Designing an antibody Fv against a Pantoea CdiI immunity protein

The target is a CdiI immunity protein domain-containing protein from Pantoea.

Target sequence (residues cited without a prefix): MQKFHFLDQLIFGYFNQDADIINDGEDTIEGIVRLFKKSAPDWMLNDLVEEVDDFISAYDGNVEKEFRKRYGFDFAPELWETTAHEFLMTVRQISSEK

Starting Fv (heavy chain H:, light chain L:, each numbered sequentially): VH: QVQLVQSGAEVKKPGSSVKVSCKASGGTLSYSYISWVRQAPGQGLEWMGWININYGDTNYAQKFQGRVIITADESSNTAYMELNSLKSEDTAVYYCAKNDLVRRGEGKYQYSSYFGIWGQGTMVTVSS VL: DIVLTQTPLSLPVSLGDQASISCRSSQSLLDFFGFNYLHWYLQKPGQSPKLLIYKTSNRASGVPDRFSGSGSGTDFTLKISRVEAEDLGVYFCSQRDYRALFTFGAGTKLELK

In silico complex, binder last:
Amino acid sequence: MQKFHFLDQLIFGYFNQDADIINDGEDTIEGIVRLFKKSAPDWMLNDLVEEVDDFISAYDGNVEKEFRKRYGFDFAPELWETTAHEFLMTVRQISSEK
Amino acid sequence: QVQLVQSGAEVKKPGSSVKVSCKASGGTLSYSYISWVRQAPGQGLEWMGWININYGDTNYAQKFQGRVIITADESSNTAYMELNSLKSEDTAVYYCAKNDLVRRGEGKYQYSSYFGIWGQGTMVTVSS
Amino acid sequence: DIVLTQTPLSLPVSLGDQASISCRSSQSLLDFFGFNYLHWYLQKPGQSPKLLIYKTSNRASGVPDRFSGSGSGTDFTLKISRVEAEDLGVYFCSQRDYRALFTFGAGTKLELK
């Protein structure tokens, strides 16, 4: 099932333990998301925003638990002093910027 | 430096339940996943489920769904595995195991997908 | 669920032999960057399992360089260039899938002839 295709690419590609190879030393969530944005065309960023909205609506009331289940061994928000919801809103905001 | 110390061996009758404890020493279980893995005599390793210590949520292997309950008490630094409706086939050594915290350069961490720290095991024997 | 199939189940050796153990997964373990998340454990007699190799080819701390791992996708191999007495035991491969479910291979017992 390839629901959340671009969210998967962001998290598995840029946030996993091997991501230092590609992140140019970026060590903040915002910095890493901006690196992803730099390589993505506008249509992909628009799809990513839609996937964030779909994730939040699909798992209403369970966003934190379902995020941990899918991504938690690649990106654990508690280890970055944030939450899944806060992370997703940051992704949404940065991906929506002009 | 964290060590996992499990409760002692148990002998149980079919139809009963067992609850095995797994206590961390030399550190905290905060920011941990704890899995339970069993090994029947002469057999391989079988993953049963995990608990996220911070949030209390669990994930179970389908085979054990409905019979296993994994819990934790963060204040006592202890995880528990309860297996209900025991059968002779449940005779096994039960291990707790912890995923490592791996430093992702720049002072950030993530959980490993492997188990770097294992308890000593708890033998549970189910016999009439 | 992903099934890991190990061969052989028993591997009799003499000390100093090269040993080779296979693990095949029912689905590809390849990630977005071409890394494979297959791990190996050694369980010596009477002991808990210990991590030996992580992410296909990385030796855990304290593991001698006579141990090497390789493979990609569905086919993985653990090799011991010269078996020593402390290498005897049961070797398990392991993986975690996208649903955070863990599975183990059935094990390969490395034992003296």

All structures and outcomes here come from computation, not from experiment.

Round 1. What happens when CDR-H3 receives H:Asn99Arg and H:Gln110Ser? Result: Predicted binding is about the same, so the starting Fv remains the parent sequence. H:Arg99 keeps the contact with Phe73 and adds a hydrogen bond to its backbone. The short H:Ser110 only grazes the target, giving up glutamine's hydrogen bonds to the backbone of Gln17, Phe73 and Asp74. Gains and losses may cancel.

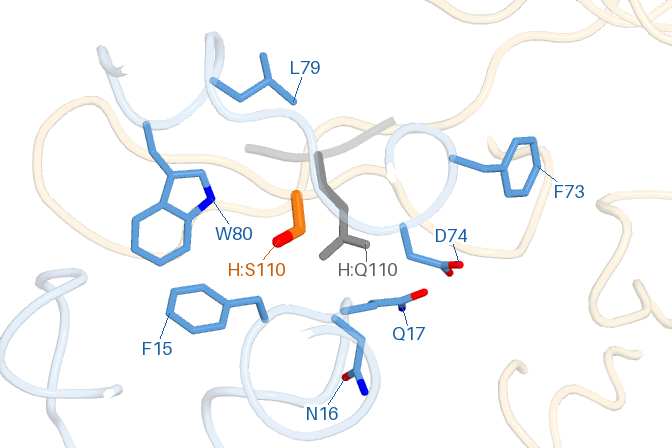
H:Gln110Ser near Gln17, Phe73 and Asp74, with the old side chain gray, the new one orange and target residues blue. These views use one predicted model apiece and draw its polar contacts as dashes; the discussion ignores those that don't recur across predictions.

Round 2. How do H:Tyr109His and H:Gln110Tyr fare in the same loop? Result: The variant roughly matches the parent sequence in silico and is not kept. Histidine rests against Leu79 as tyrosine did. H:Tyr110 touches Gln17 but lacks glutamine's bonds to the target backbone. A new salt bridge between H:Lys108 and Asp20 may compensate.

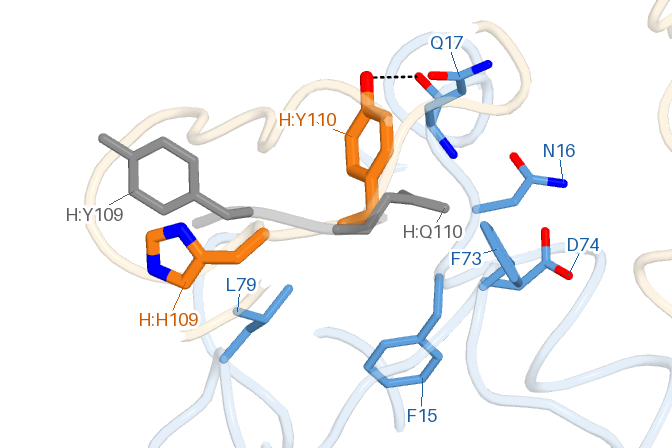
H:Gln110Tyr and H:Tyr109His with target Gln17, Asp74 and Leu79.

Round 3. What does L:Ala100Pro do in CDR-L3? Result: It is predicted to boost binding and joins the parent sequence. Both alanine and proline sit against Phe73, so that contact alone does not explain the gain. Elsewhere, H:Tyr109 forms a backbone-to-backbone hydrogen bond with Leu79, and H:Tyr33 and H:Gln110 bond to the backbone of Phe73 and Phe15, respectively, while H:Arg104 loses its bonds to Tyr14 and Phe15. Proline's rigidity may settle the neighboring loops favorably.

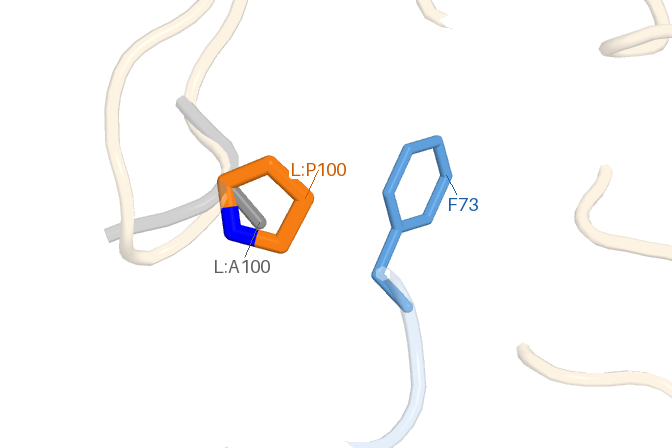
L:Ala100Pro beside target Phe73, with the old binder superimposed on the new pose.

Round 4. And what of a proline in CDR-H3, H:Ser113Pro? Result: Affinity is expected to fall sharply, and the substitution is dropped. Serine only skims the target, whereas proline presses against Asn16, Phe73 and Asp74. The binder shifts, breaking the bond between H:Tyr109 and Leu79 and separating L:Pro100 from Phe73. Proline may force an unsuitable loop shape that its new contacts cannot pay for.

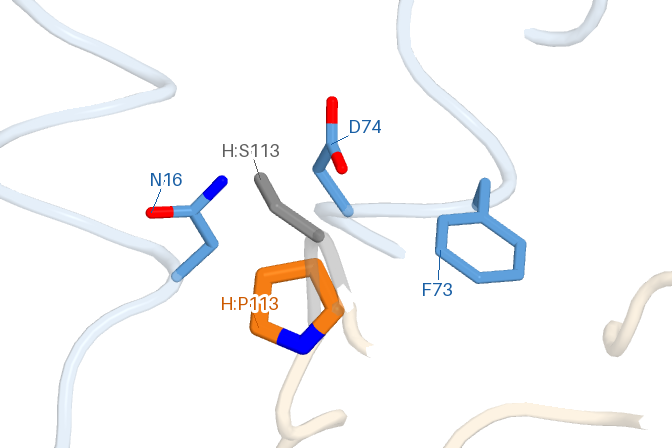
H:Ser113Pro with target Asn16, Phe73 and Asp74, the old binder overlaid on the new pose.

Round 5. How does CDR-H3 respond to H:Arg104Lys, H:Tyr109Gly and H:Ser113Lys? Result: The trio underperforms in silico and is set aside. In a shifted pose, H:104 trades a salt bridge with Asp20 for one with Glu81, and H:Lys113 reaches Phe12 and Asn16. H:Gly109 keeps neither tyrosine's packing nor its backbone bond with Leu79. Losing that anchor is a plausible cost, though no single substitution is isolated.

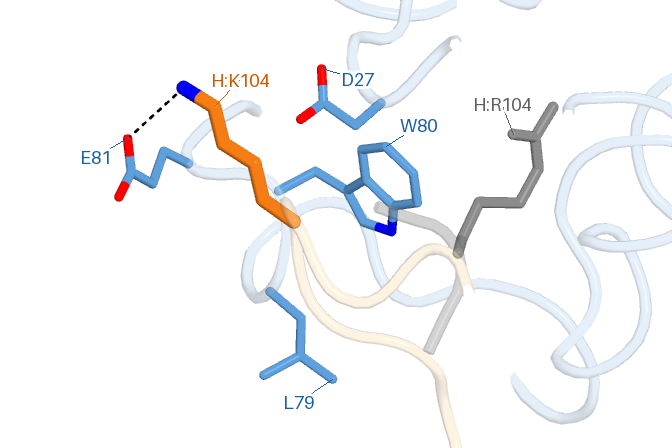
H:Arg104Lys with target Leu79, Trp80 and Glu81, the old binder overlaid on the new pose.

Round 6. What follows from pairing H:Tyr55Gln in CDR-H2 with H:Tyr109His? Result: The pair is predicted to diminish binding greatly, so the parent sequence stands. H:Tyr55 lies against Arg68 and Glu78, while glutamine engages only Arg68, albeit with a hydrogen bond. H:His109 still touches Leu79 but loses the backbone bond. Round 2 tolerated this histidine, which casts suspicion on H:Gln55, but the parent sequence then had no such bond to lose.

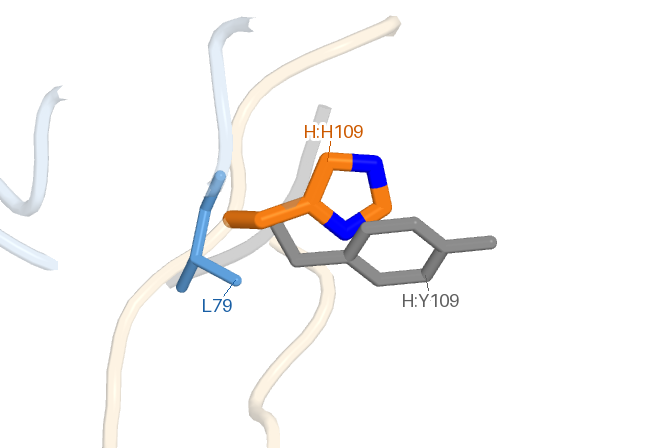
H:Tyr109His next to target Leu79.

Round 7. What is the effect of L:Tyr37Asn in CDR-L1? Result: It is expected to reduce affinity and is not adopted. The tyrosine leans on Asp18, which the shorter asparagine hardly reaches. L:Pro100 and L:Phe102 also come away from Phe73, suggesting that this substitution disturbs how the light chain sits.

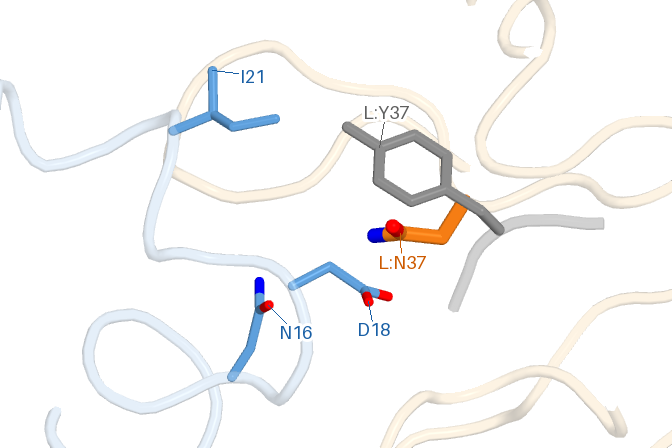
L:Tyr37Asn among target Asn16, Asp18 and Ile21.

Round 8. What comes of H:Tyr33Leu in CDR-H1, H:Tyr55Asp in CDR-H2 and L:Phe35Tyr in CDR-L1? Result: The variant underperforms badly in silico and is discarded. In the parent sequence, H:Tyr33 holds Phe73, H:Tyr55 spans Arg68 and Glu78, and L:Phe35 meets Gly13 and Ile22. The variant cannot be placed reliably on the target, so its contacts are unknown, and lost aromatic packing is only a possible explanation.

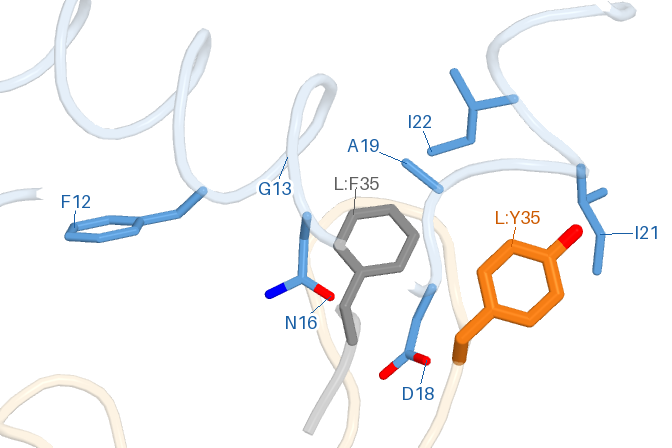
L:Phe35Tyr near target Gly13, Asp18 and Ile22, with the variant superimposed on the parent's pose.

Round 9. Where do H:Tyr33Trp, L:Tyr37His and the CDR-H3 substitution H:Tyr111Asp lead? Result: A large loss of binding is predicted, and none is kept. H:Trp33 still covers Phe73, but L:His37 has no lasting contact. H:Asp111 bonds to Gln17, abandoning tyrosine's place against Phe73 and Leu79. The binder moves, and H:Leu101 and H:Tyr109 leave Leu79 too. A small charged group probably suits this hydrophobic patch poorly, though the other substitutions may contribute.

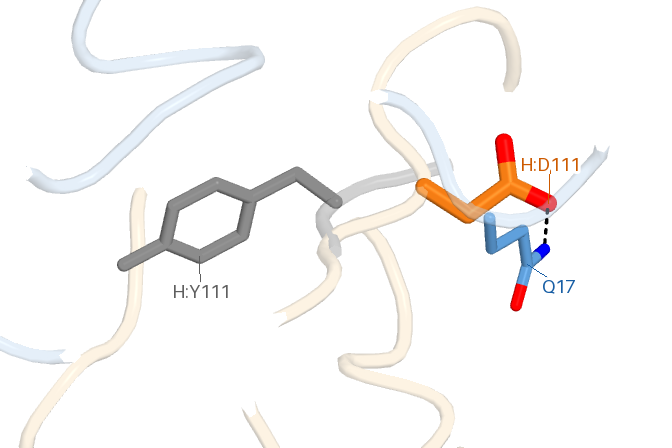
H:Tyr111Asp with target Gln17, the old binder overlaid on the new pose.

Round 10. How does H:Gln110Asn perform with L:Leu101Arg in CDR-L3? Result: The pair outperforms the parent sequence in silico, and both are carried forward. The shorter amide keeps the hydrogen bond to the Phe15 backbone and adds one to that of Asp74, while H:Arg104 gains bonds to the Phe15 and Asn16 backbone. Neither residue at L:101 touches the target consistently. Asparagine may fit this site better, but an indirect effect of L:Arg101 cannot be excluded.

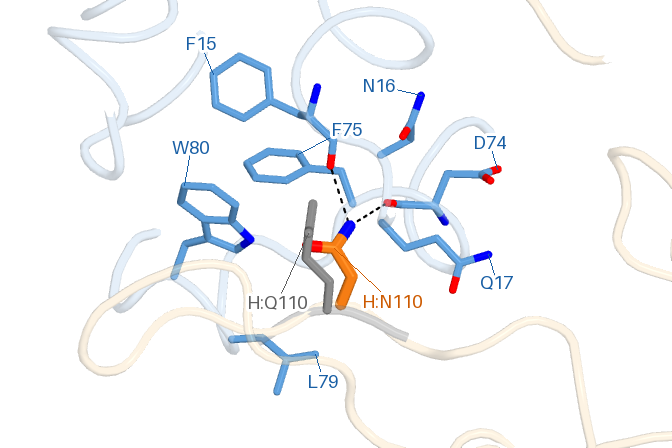
H:Gln110Asn with target Phe15, Gln17, Asp74 and Trp80.

Round 11. What do H:Tyr55Trp and L:Tyr37Asp bring? Result: Expected affinity hardly moves, and the parent sequence is retained. Tryptophan reproduces tyrosine's contacts with Arg68 and Glu78, including the hydrogen bond to Glu78. L:Asp37 loses the hydrogen bond to Asp18, but L:Phe33 settles against Asn16, Asp18 and Ala19, perhaps making up the difference.

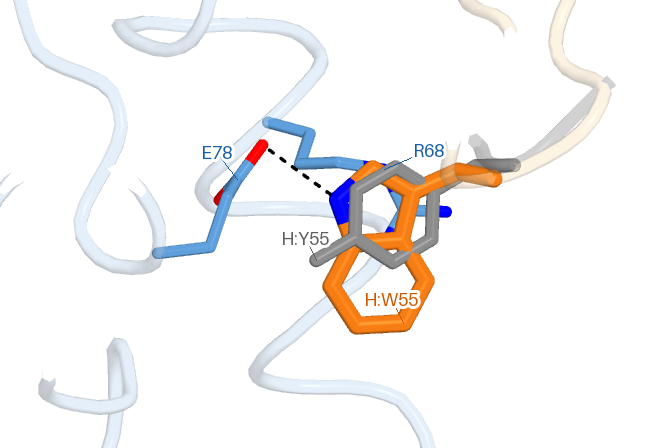
H:Tyr55Trp with target Arg68 and Glu78.

Round 12. What if H:Asn110His is combined with L:Arg96Phe in CDR-L3? Result: This is expected to reduce affinity substantially and is rejected. Histidine keeps the bond to the Asp74 backbone but not the one to Phe15. L:Phe96 touches Phe73 as arginine did, yet cannot form its salt bridge with Asp74. Since H:110 tolerated other residues earlier, the missing charge is a likely, though unproven, cause.

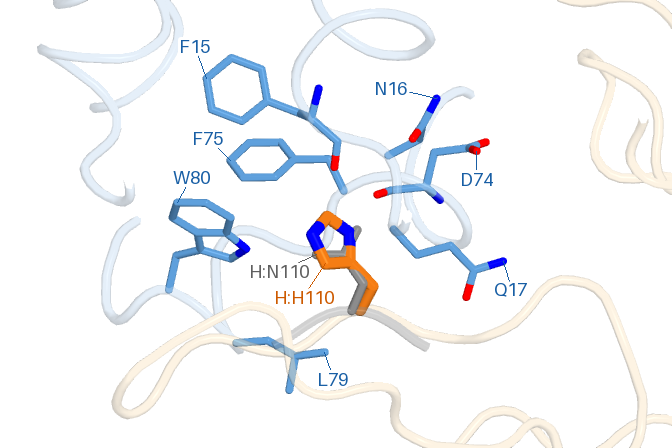
H:Asn110His with target Phe15, Gln17 and Asp74.

Round 13. How do H:Asn99Gln, H:Tyr109Asp and L:Tyr37Phe act together? Result: They underperform by a wide margin in silico, leaving the parent sequence unchanged. H:Gln99 stays on Phe73, but H:Asp109 loses the hold on Leu79 and Trp80. L:Phe37, lacking a hydroxyl, cannot hydrogen-bond to Asp18. The pose changes and bonds to the Phe15 backbone disappear, so several losses probably add up.

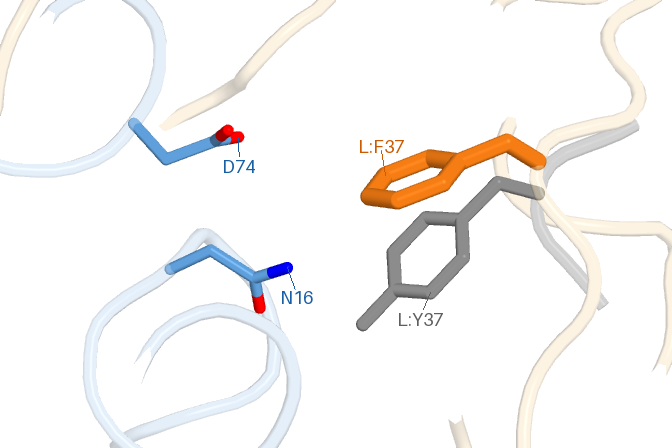
L:Tyr37Phe with target Asn16 and Asp74, the old binder overlaid on the new pose.

Round 14. What happens with H:Asn54Ser in CDR-H2, plus H:Arg104Val and H:Ser113Asp? Result: The set is expected to enhance affinity and enters the parent sequence. Valine gives up arginine's hydrogen bonds and Asp20 salt bridge, nestling against Gln17, Ala19 and Trp80. H:Asp113 keeps serine's bond to Gln17 and also meets Phe73. Nearby, the H:Glu106 backbone bonds to Asp27, and H:Asn110 exchanges its Asp74 bond for one to the Asn16 backbone. H:54 has no stable contact before or after, so a better-fitting CDR-H3 seems likely, although the credit cannot be divided.

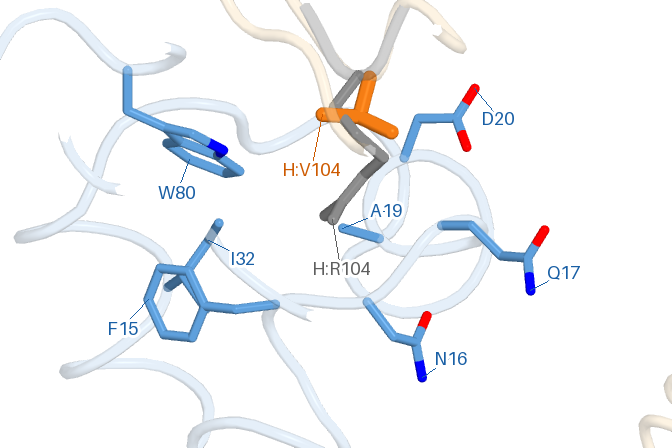
H:Arg104Val with target Gln17, Ala19, Asp20 and Trp80.

Round 15. How does H:Asp57Gln in CDR-H2 fare alongside H:Asn110Met? Result: The pair is predicted to diminish binding and is left out. H:Gln57 touches Lys69 in place of aspartate's salt bridge with Arg68. Methionine lies against Phe15, Asn16 and Trp80 without asparagine's hydrogen bonds to them. Either exchange of polar bonding for simple packing could explain the decline.

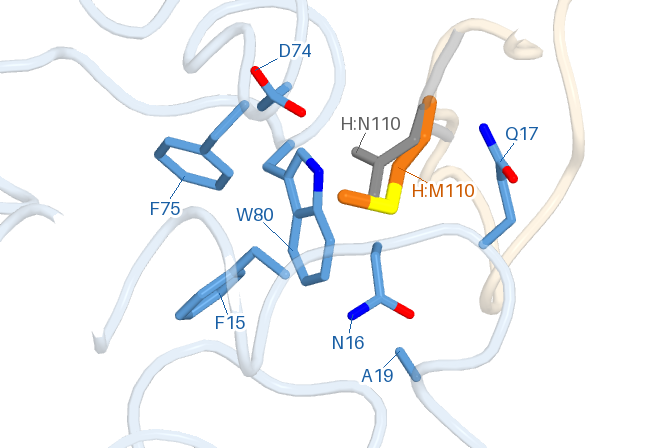
H:Asn110Met with target Phe15, Asn16 and Trp80.

Round 16. What results from H:Tyr33Gln with H:Gly105Thr and H:Asp113Ser in CDR-H3? Result: In silico the variant strongly underperforms, and it is not kept. H:Gln33 remains against Phe73, and H:Thr105 reaches Glu26, Asp27 and Trp80, where glycine only brushed Asp27. However, H:Ser113 loses Gln17 and Phe73, the binder shifts, and the bonds from H:Glu106 to Asp27 and H:Tyr109 to Leu79 break. Replacing flexible glycine may reshape the loop, but the substitutions are not tested separately.

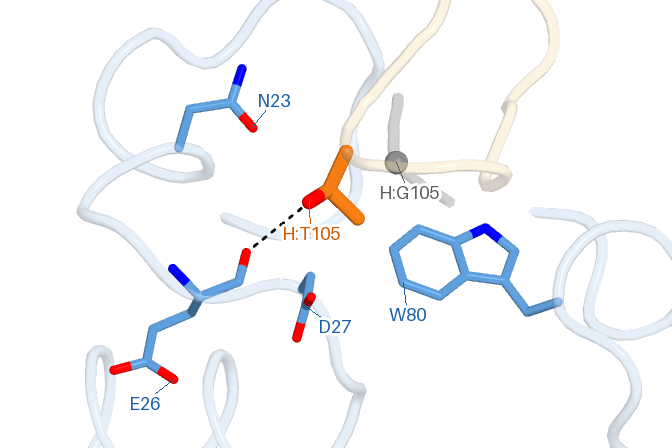
H:Gly105Thr with target Glu26, Asp27 and Trp80.

The best design comes from round 14 and far outperforms the starting Fv in silico, with a confidently predicted interface. It carries H:Asn54Ser, H:Arg104Val, H:Gln110Asn, H:Ser113Asp, L:Ala100Pro and L:Leu101Arg.

Final sequence: VH: QVQLVQSGAEVKKPGSSVKVSCKASGGTLSYSYISWVRQAPGQGLEWMGWINISYGDTNYAQKFQGRVIITADESSNTAYMELNSLKSEDTAVYYCAKNDLVRVGEGKYNYSDYFGIWGQGTMVTVSS VL: DIVLTQTPLSLPVSLGDQASISCRSSQSLLDFFGFNYLHWYLQKPGQSPKLLIYKTSNRASGVPDRFSGSGSGTDFTLKISRVEAEDLGVYFCSQRDYRPRFTFGAGTKLELK

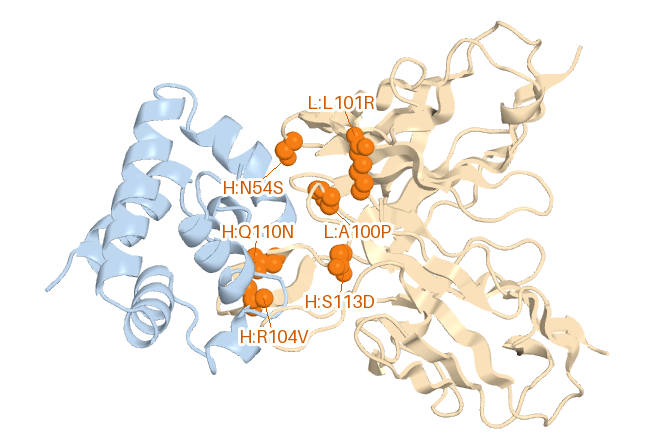
The final complex, with the target pale blue, the binder pale orange and side chains that differ from the start as orange spheres.

What does this target want from a binder? The predictions favor enclosing Phe73 with rings, supplied by H:Tyr33, H:Tyr111, L:Phe102 and L:Pro100, the last being the only gain shown in isolation. Around that core they favor complementary charges, L:Arg96 for Asp74 and H:Asp57 for Arg68, with tyrosine or tryptophan at H:55 across Arg68 and Glu78. L:Tyr37 and L:Lys55 serve Asp18.

In CDR-H3, the predictions favor a compact hydrophobic residue at H:104 beside Ala19 and Trp80, a short amide at H:110 for the Phe15 and Asn16 backbone, and aspartate at H:113 for Gln17. They also favor tyrosine at H:109, whose backbone bond to Leu79 repeatedly disappears in variants that underperform.

The clearest things to avoid are proline at H:113 and asparagine at L:37, each predicted to diminish binding by itself. Combined substitutions argue, less directly, against replacing H:Tyr33 or H:Tyr111, removing the ring at H:55 or H:109, and giving up the salt bridges to Arg68 and Asp74. Every variant seen to shift the pose underperforms in silico, whatever new contacts it makes.